The surface this binder covers on RNA 2',3'-cyclic phosphodiesterase, from a Candidatus Bathyarchaeota archaeon, is built from strands, loops and flanking helices. It mixes exposed aromatic rings with many arginines and lysines. The binder is an antibody Fv.

Target sequence: MVNKIYGAMENVSFKPFQVEIKGLGAFPNLRFPRVVWAGIRKGAEELRNIFEQLEPQLRKLGFQPDPKGFSPHITIARVKTGRNKAELAKTLKELAEKEFGVMIAKCLRLKKSTLTPRGPIYTTLKEVCR

Starting design: VH: QVQLQESGPGLVAPSQSLSITCTVSGFSLTDSDVNWVRQPPGKGLEWLGMINDEGETLYNSALKSRLSISKDNSKSQVFLKMNSLHTDDTARYYCARLQYPGRMYWGQGTTLTVSS VL: DIVLTQSPASLSASVGETVTITCRASGNAYNRLAWYQQKQGKSPQLLVYYADNLADGVPSRFSGSGSGTQYSLKINSLQPEDFGSYYCQHEDVDSWTFGGGTKLEIK

Co-folded model of the target and the binder:
């Protein structure tokens, strides 16, 4: 199966592109956040294009579509307690336009996730670079 | 497929109470927030309130004394209740779900008319 | 609560034109500003979130911009399907607030 997934990855057409990471948000909202995330500005359309090429191929291999769809973002933290809600909301407002950096995206990577009591561990199984 | 569908009484007399039900499918209320929004005929959108995955609520401050939002996770239903109805509560009522930033689903809405 | 003032209240334009709709907040909105489209007889649809992020499936001819108290939605090269009403929306800690709307009509 891994080799069939790798073949699907090789079929994705893209060029290296810039990814701009900017701004903090909370999901689902500032009052009851579960996730703090950093936004993707430049590169979001290119990421969606890659997803649209890859998802149909993975579906043909028997993988179900993600019921949450595709939303490019970077999870920074998961909120586990209600402590410091007001201070967190203030910080998120102040960092709403914070620029975190720019990178060049040029590789697709297939990751294996191993869940541990301290969280997931990720291992790269295959890689396709352009 | 994610769907939300509102249902309600259609016509209610002034001073009475309203209950509108949002029935959802394709997702679980145990990991989603639902917002309520209304739109009077020919007018703009007004947020009413929300209920989160754990059942906590927020309300529009101008309507807070008359509103109650609750849910039944096992029935996949969210309930909007409003007391002491006025004719200016006549509107189309929507439920909406933010799945993730950039992805939102709306019901078709249901019309409430408050008239004698 | 922050009050949102949209301008213009209505606007006529031809297919192919570029239009800009503005939303002024009574205080700093911290880029927690979204734009919605509502076509006649339909439910609202999210276009832009956090001031300048396009929602899923929204054509690139739409763009949002702004910060602080001034925000804009720009529509390049209008298409027949773009006519309808547009609303800005602010997410504060305890509430959502909608602007009064802008109706975009065919000239």
């Amino acid at each position: 199966m891994v080799n069939k997934i790798y073949g699907a990855m090789e079929n994705v057409s893209f060029k290296p592109f810039q990814v701009e990471i900017k701004g903090l948000g909370a999901f689902p909202n500032l009052r009851f956040p579960r996730v703090v995330w950093a936004g993707i500005r430049k590169g979001a359309e290119e990421l969606r294009n890659i997803f649209e090429q890859l998802e149909p191929q993975l579906r043909k291999l028997g993988f179900q579509p993600d019921p949450k769809g595709f939303s490019p973002h970077i999870t920074i933290a998961r909120v586990k307690t209600g402590r410091n809600k007001a201070e967190l909301a203030k910080t998120l407002k102040e960092l709403a336009e914070k620029e975190f950096g720019v990178m060049i995206a040029k590789c697709l990577r297939l990751k294996k996730s191993t869940l541990t009591p301290r969280g997931p561990i990720y291992t790269t199984l295959k890689e396709v670079c352009r | 497929q994610v769907q939300l569908q509102e249902s309600g009484p259609g016509l209610v007399a002034p001073s009475q109470s309203l209950s509108i039900t949002c029935t959802v499918s394709g997702f679980s209320l145990t990991d989603s927030d639902v917002n309520w929004v209304r739109q009077p005929p020919g007018k703009g959108l007004e947020w009413l309130g929300m209920i989160n995955d754990e059942g906590e609520t927020l309300y529009n401050s101008a309507l807070k004394s008359r509103l109650s939002i609750s849910k039944d996770n096992s029935k996949s239903q969210v309930f909007l209740k409003m007391n002491s109805l006025h004719t200016d509560d006549t509107a189309r009522y929507y439920c909406a779900r933010l799945q993730y930033p950039g992805r939102m689903y709306w019901g078709q809405g249901t019309t409430l008319t408050v008239s004698s | 609560d922050i009050v949102l003032t949209q301008s213009p209240a209505s606007l006529s334009a031809s297919v192919g034109e570029t239009v800009t709709i503005t939303c002024r907040a009574s205080g700093n909105a911290y880029n927690r500003l979204a734009w919605y489209q509502q076509k006649q007889g339909k439910s609202p649809q999210l276009l832009v979130y956090y001031a300048d992020n396009l929602a899923d499936g929204v054509p690139s001819r739409f763009s949002g911009s702004g910060s602080g108290t001034q925000y804009s939605l720009k529509i390049n090269s209008l298409q027949p399907e773009d006519f309808g009403s547009y609303y800005c929306q602010h997410e504060d800690v305890d509430s959502w607030t909608f602007g009064g709307g802008t109706k975009l009509e065919i000239k």

All structures and outcomes here come from prediction, not from laboratory measurement. Numbering runs sequentially along each chain, not by an antibody scheme. Binder residues are marked VH or VL, and unmarked residues belong to the target. Each mutant is built on and compared with the reference, the best design so far.

## Mutant 1: VH 58

VH leucine 58, in CDR-H2, packs against Arg31 and Phe32 and is mutated to phenylalanine. Predicted binding strength is far lower than for the reference. The mutant cannot be placed reliably on the target, so its contacts are unknown. A rigid ring may not fit where the smaller leucine does.

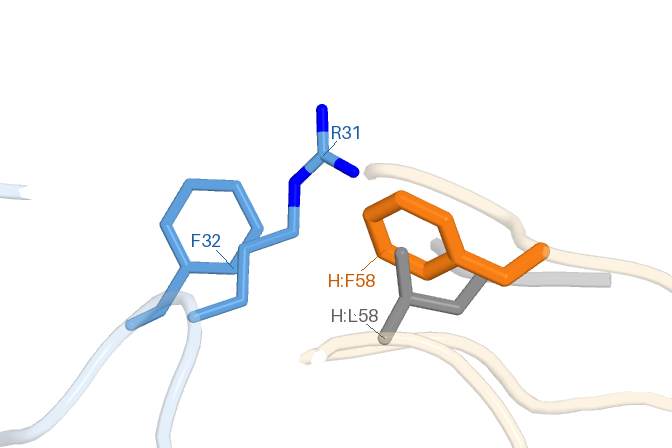
VH leucine 58 to phenylalanine near Arg31 and Phe32, with the old side chain gray, the new one orange and target residues blue. Each close-up shows one of several predicted models, with close polar atoms joined by dashes; only those that persist from model to model count as bonds in the text.

## Mutant 2: VL 92

VL aspartate 92, in CDR-L3, forms a salt bridge with Lys93 and becomes tryptophan. This mutant is expected to bind much less tightly. Again no dependable structure emerges. Tryptophan removes the charge and adds considerable bulk, and either could be responsible.

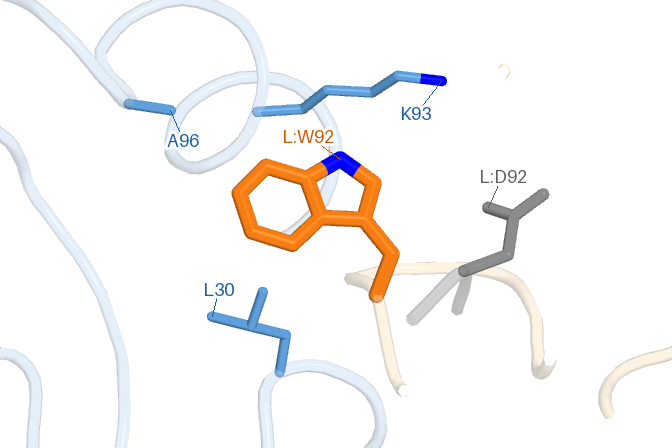
VL aspartate 92 to tryptophan, with Leu30, Lys93 and Ala96.

## Mutant 3: VL 31

VL asparagine 31 to methionine changes a CDR-L1 residue that rests against Glu97. The predicted effect on binding is strongly favorable, and this mutant becomes the reference. Methionine keeps that contact and also reaches Ala96. Its long, flexible, nonpolar side chain probably covers this patch better than a short amide can.

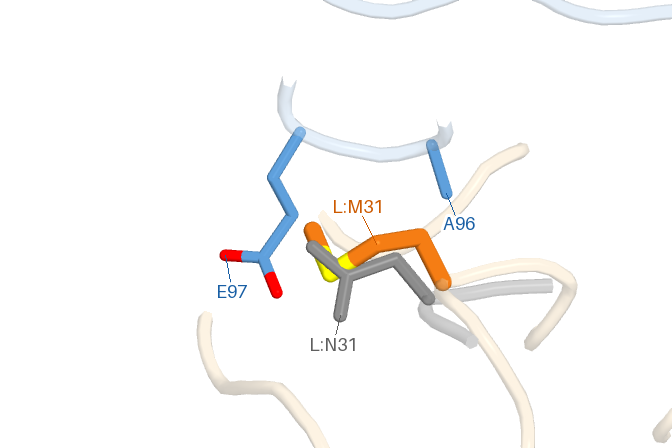
VL asparagine 31 to methionine, beside Ala96 and Glu97.

## Mutant 4: VL 32 and VL 94

Here VL arginine 32 becomes leucine and VL aspartate 94 becomes isoleucine. The arginine, in CDR-L1, lies against Leu30 and Lys93, while the aspartate, in CDR-L3, pairs with Arg31. The computed result is a loss of binding.

VL Leu32 retains only Lys93, VL Ile94 finds no stable partner, and neighboring VL Val93 loses Arg31. Giving up a salt bridge without new packing is a plausible cost, but the two mutations cannot be judged separately.

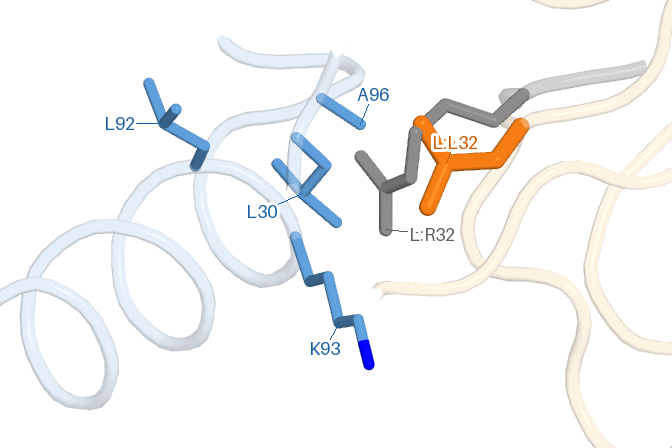
VL arginine 32 to leucine, with Leu30, Leu92, Lys93 and Ala96.

## Mutant 5: VH 56 and VL 54

VH glutamate 56 to tryptophan is combined with VL leucine 54 to histidine. The glutamate, in CDR-H2, contacts Phe32, and the leucine, in CDR-L2, only grazes Arg48. Modelled binding is weaker than for the reference.

Both new residues repeat the old contacts, while VH Asp53 stops packing against Arg34. The larger ring gains no additional partner, and removing an acid may be costly on so basic a surface. The histidine could also contribute.

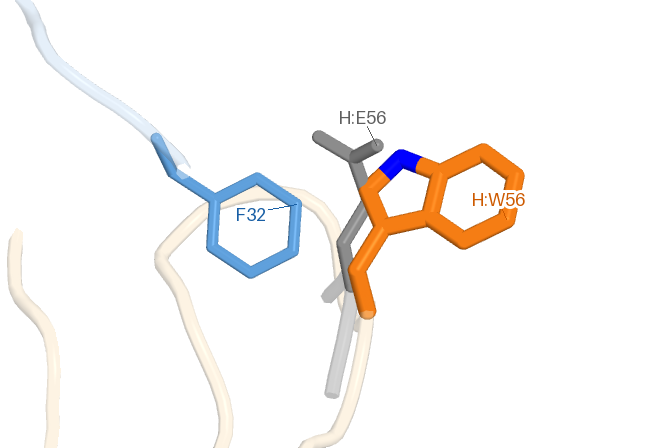
VH glutamate 56 to tryptophan, next to Phe32.

## Mutant 6: VH 100 and VL 91

VH tyrosine 100 becomes glycine, and VL glutamate 91 becomes tyrosine. The original tyrosine, in CDR-H3, packs against Lys68, Phe70 and Ser71 and hydrogen-bonds to the backbone of the first two. The glutamate, in CDR-L3, touches Asn29 and bonds to the Leu30 backbone.

The pair is predicted to bind far less tightly. No trustworthy arrangement of the complex is found. Disturbing two sets of backbone hydrogen bonds at once may explain this, though either mutation might suffice.

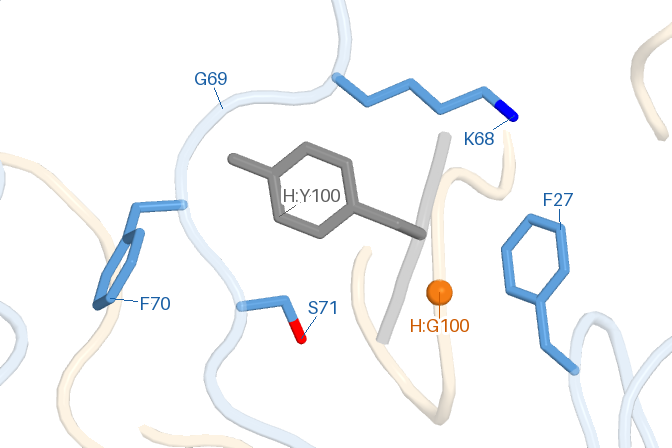
VH tyrosine 100 to glycine, with Phe27, Lys68, Gly69, Phe70 and Ser71.

## Mutant 7: VH 101

VH proline 101, in CDR-H3, is mutated to isoleucine. The proline sits against Phe27, Trp37 and His73, and its backbone hydrogen-bonds to Ser71. The computed effect on binding is favorable, and the mutation joins the reference.

Isoleucine keeps the same partners, but its neighbors shift. VH Tyr100 gains packing on Phe27 and His73, losing its Ser71 contact and its bond to Lys68. VH Arg103 now bonds to the Pro67 backbone. Removing the proline ring may let the loop settle while a branched hydrocarbon still fills the aromatic patch.

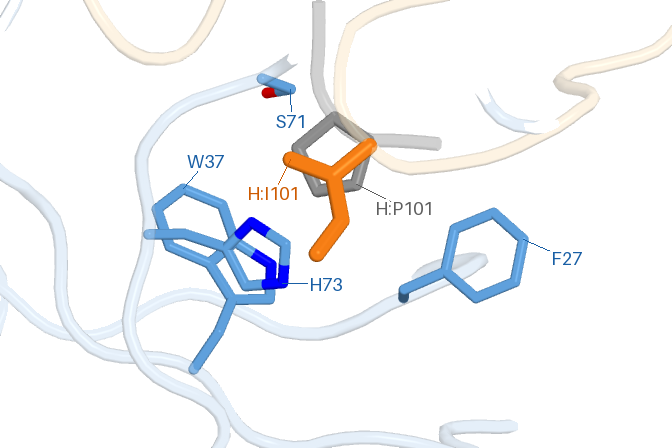
VH proline 101 to isoleucine, among Phe27, Trp37, Ser71 and His73.

## Mutant 8: VL 30

VL tyrosine 30 to glutamine replaces a CDR-L1 ring lying against Lys93. The prediction is essentially no change in binding, so the reference stays. Glutamine also packs on Lys93, suggesting that this contact needs no ring. Elsewhere, VH Arg103 gains contact with Lys68 and VL Arg32 stops packing on Leu92.

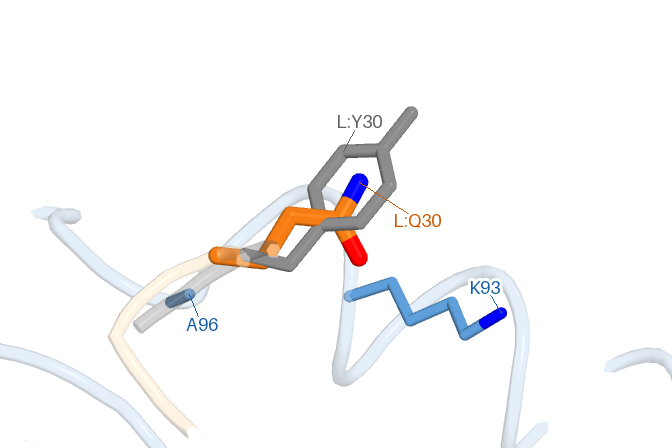
VL tyrosine 30 to glutamine, near Lys93 and Ala96.

## Mutant 9: VH 32 and VL 32

VH serine 32 becomes tyrosine, and VL arginine 32 becomes isoleucine. The serine, in CDR-H1, hardly meets Arg34. The arginine now hydrogen-bonds to the backbones of Leu24 and Leu92 and packs against Leu30 and Leu92. Predicted binding strength falls far below that of the reference.

VH Tyr32 merely brushes Lys68, and VL Ile32 only skims Leu30 and Lys93. The salt bridge from VH Asp33 to Arg34 disappears, as do VH Arg103's contacts with Pro67 and Gly69. Both mutants lacking VL Arg32 fare worse, which suggests that its reach and hydrogen-bond donors matter, but each carries a second mutation.

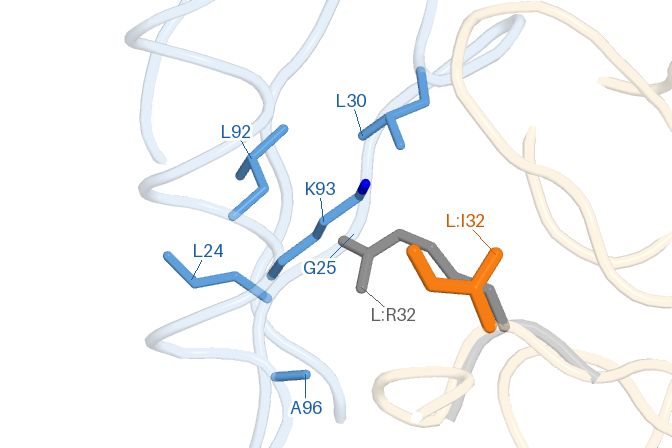
VL arginine 32 to isoleucine, with Leu24, Gly25, Leu30, Leu92, Lys93 and Ala96.

## Mutant 10: VL 52

VL aspartate 52, in CDR-L2, packs and forms a salt bridge with Arg41, and is changed to serine. The mutant is expected to bind about as tightly as the reference, which is retained. Serine hydrogen-bonds to Arg41, and VH Arg103 picks up Lys68. A neutral polar partner appears sufficient for this arginine.

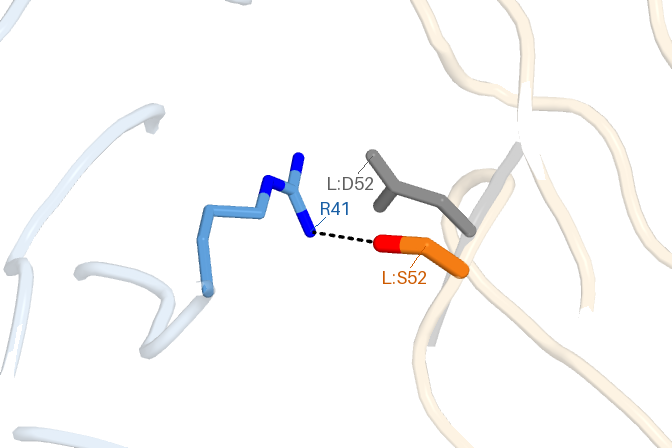
VL aspartate 52 to serine, beside Arg41.

## Mutant 11: VL 30 and VL 49

VL tyrosine 30 to phenylalanine accompanies VL tyrosine 49 to valine. The first tyrosine contacts Lys93, and the second, a framework residue, packs against Trp37. The modelled effect on binding is unfavorable.

VL Phe30 keeps Lys93 and adds Ala96, but VL Met31 loses Ala96. VL Val49 makes no lasting contact, and VH Ile101 loses its bond to Ser71. Since VL 30 tolerates glutamine, the lost packing on Trp37 is the likelier cause, although neither mutation is tested alone.

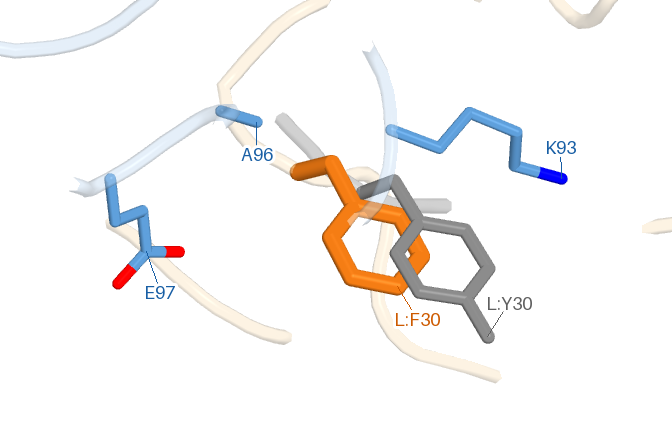
VL tyrosine 30 to phenylalanine, with Lys93, Ala96 and Glu97.

## Mutant 12: VH 102 and VL 52

VH glycine 102 becomes glutamate, and VL aspartate 52 becomes tyrosine. The glycine, in CDR-H3, has no consistent target contact, while the aspartate pairs with Arg41. The prediction is a gain in binding, and both mutations enter the reference.

VH Glu102 packs against Phe27 and Lys68 and forms a salt bridge with the lysine. VL Tyr52 packs on Arg41 and hydrogen-bonds to it. VH Gln99 takes over Phe27 and Pro28 from VH Leu98, VH Arg103 bonds backbone to backbone with Lys68, and VH Leu58 loses Phe32. The new charge pair is an attractive explanation, but the tyrosine may share the credit.

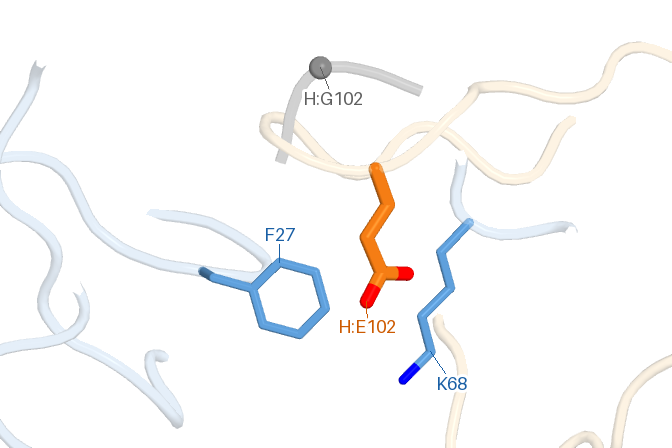
VH glycine 102 to glutamate near Phe27 and Lys68, with the old binder superimposed on the new pose.

## Mutant 13: VH 100

VH tyrosine 100, now only in glancing contact with Phe27 and Pro28, is mutated to phenylalanine. Computed binding strength is about level with the reference, which is kept. Phenylalanine is just as peripheral, so the hydroxyl seems dispensable in this loop arrangement. VL Tyr50 loses its bond to the Ala26 backbone without evident cost.

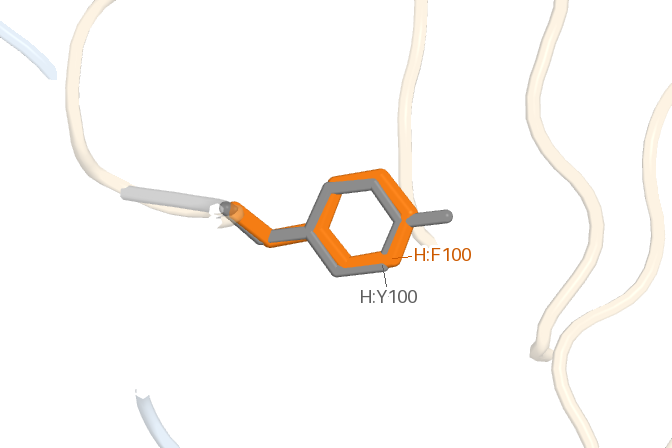
VH tyrosine 100 to phenylalanine, with no target residue near enough to draw.

## Mutant 14: VL 31

VL methionine 31 to glycine removes the side chain lying on Ala96 and Glu97. The mutant is predicted to bind much less tightly. Glycine offers only a backbone hydrogen bond to Glu97. Contacts also shift across VH, where VH Glu56 gains a salt bridge to Lys85 but VH Asp33 loses its bond to Asn29. As with asparagine, the inference is that a smaller residue leaves this patch poorly covered.

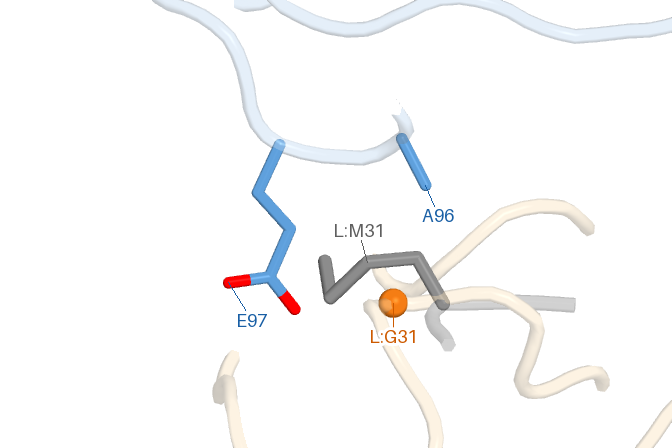
VL methionine 31 to glycine, beside Ala96 and Glu97.

## What the target asks of a binder

The best design is mutant 12, carrying VL Met31, VL Tyr52, VH Ile101 and VH Glu102. It is predicted to bind far better than the starting design, and its interface is modelled with confidence.

Final design: VH: QVQLQESGPGLVAPSQSLSITCTVSGFSLTDSDVNWVRQPPGKGLEWLGMINDEGETLYNSALKSRLSISKDNSKSQVFLKMNSLHTDDTARYYCARLQYIERMYWGQGTTLTVSS VL: DIVLTQSPASLSASVGETVTITCRASGNAYMRLAWYQQKQGKSPQLLVYYAYNLADGVPSRFSGSGSGTQYSLKINSLQPEDFGSYYCQHEDVDSWTFGGGTKLEIK

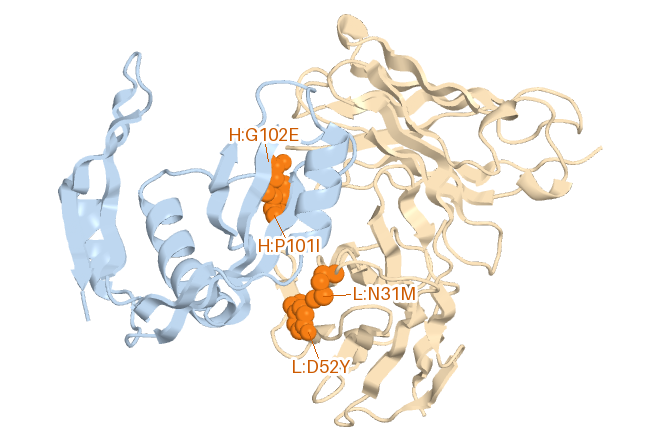
The final complex, with the target pale blue, the binder pale orange and the side chains that differ from the start as orange spheres.

The predictions favor nonpolar side chains at two sites, each supported by a single mutation: methionine at VL 31 over Ala96 and Glu97, and isoleucine at VH 101 against Phe27, Trp37 and His73. Glutamate at VH 102, facing Lys68, is favored together with tyrosine at VL 52, facing Arg41.

They also favor keeping acids opposite the basic residues, with VL Asp92 at Lys93 and, less directly supported, VL Asp94 at Arg31 and VH Asp33 at Arg34. Evidence from paired mutations argues for retaining VL Arg32 and VL Glu91 to bond with the target backbone, and VL Tyr49 to cover Trp37.

There is latitude for glutamine at VL 30, serine at VL 52 and, in the final loop, phenylalanine at VH 100. The changes to avoid are phenylalanine at VH 58, tryptophan at VL 92 and a small residue at VL 31.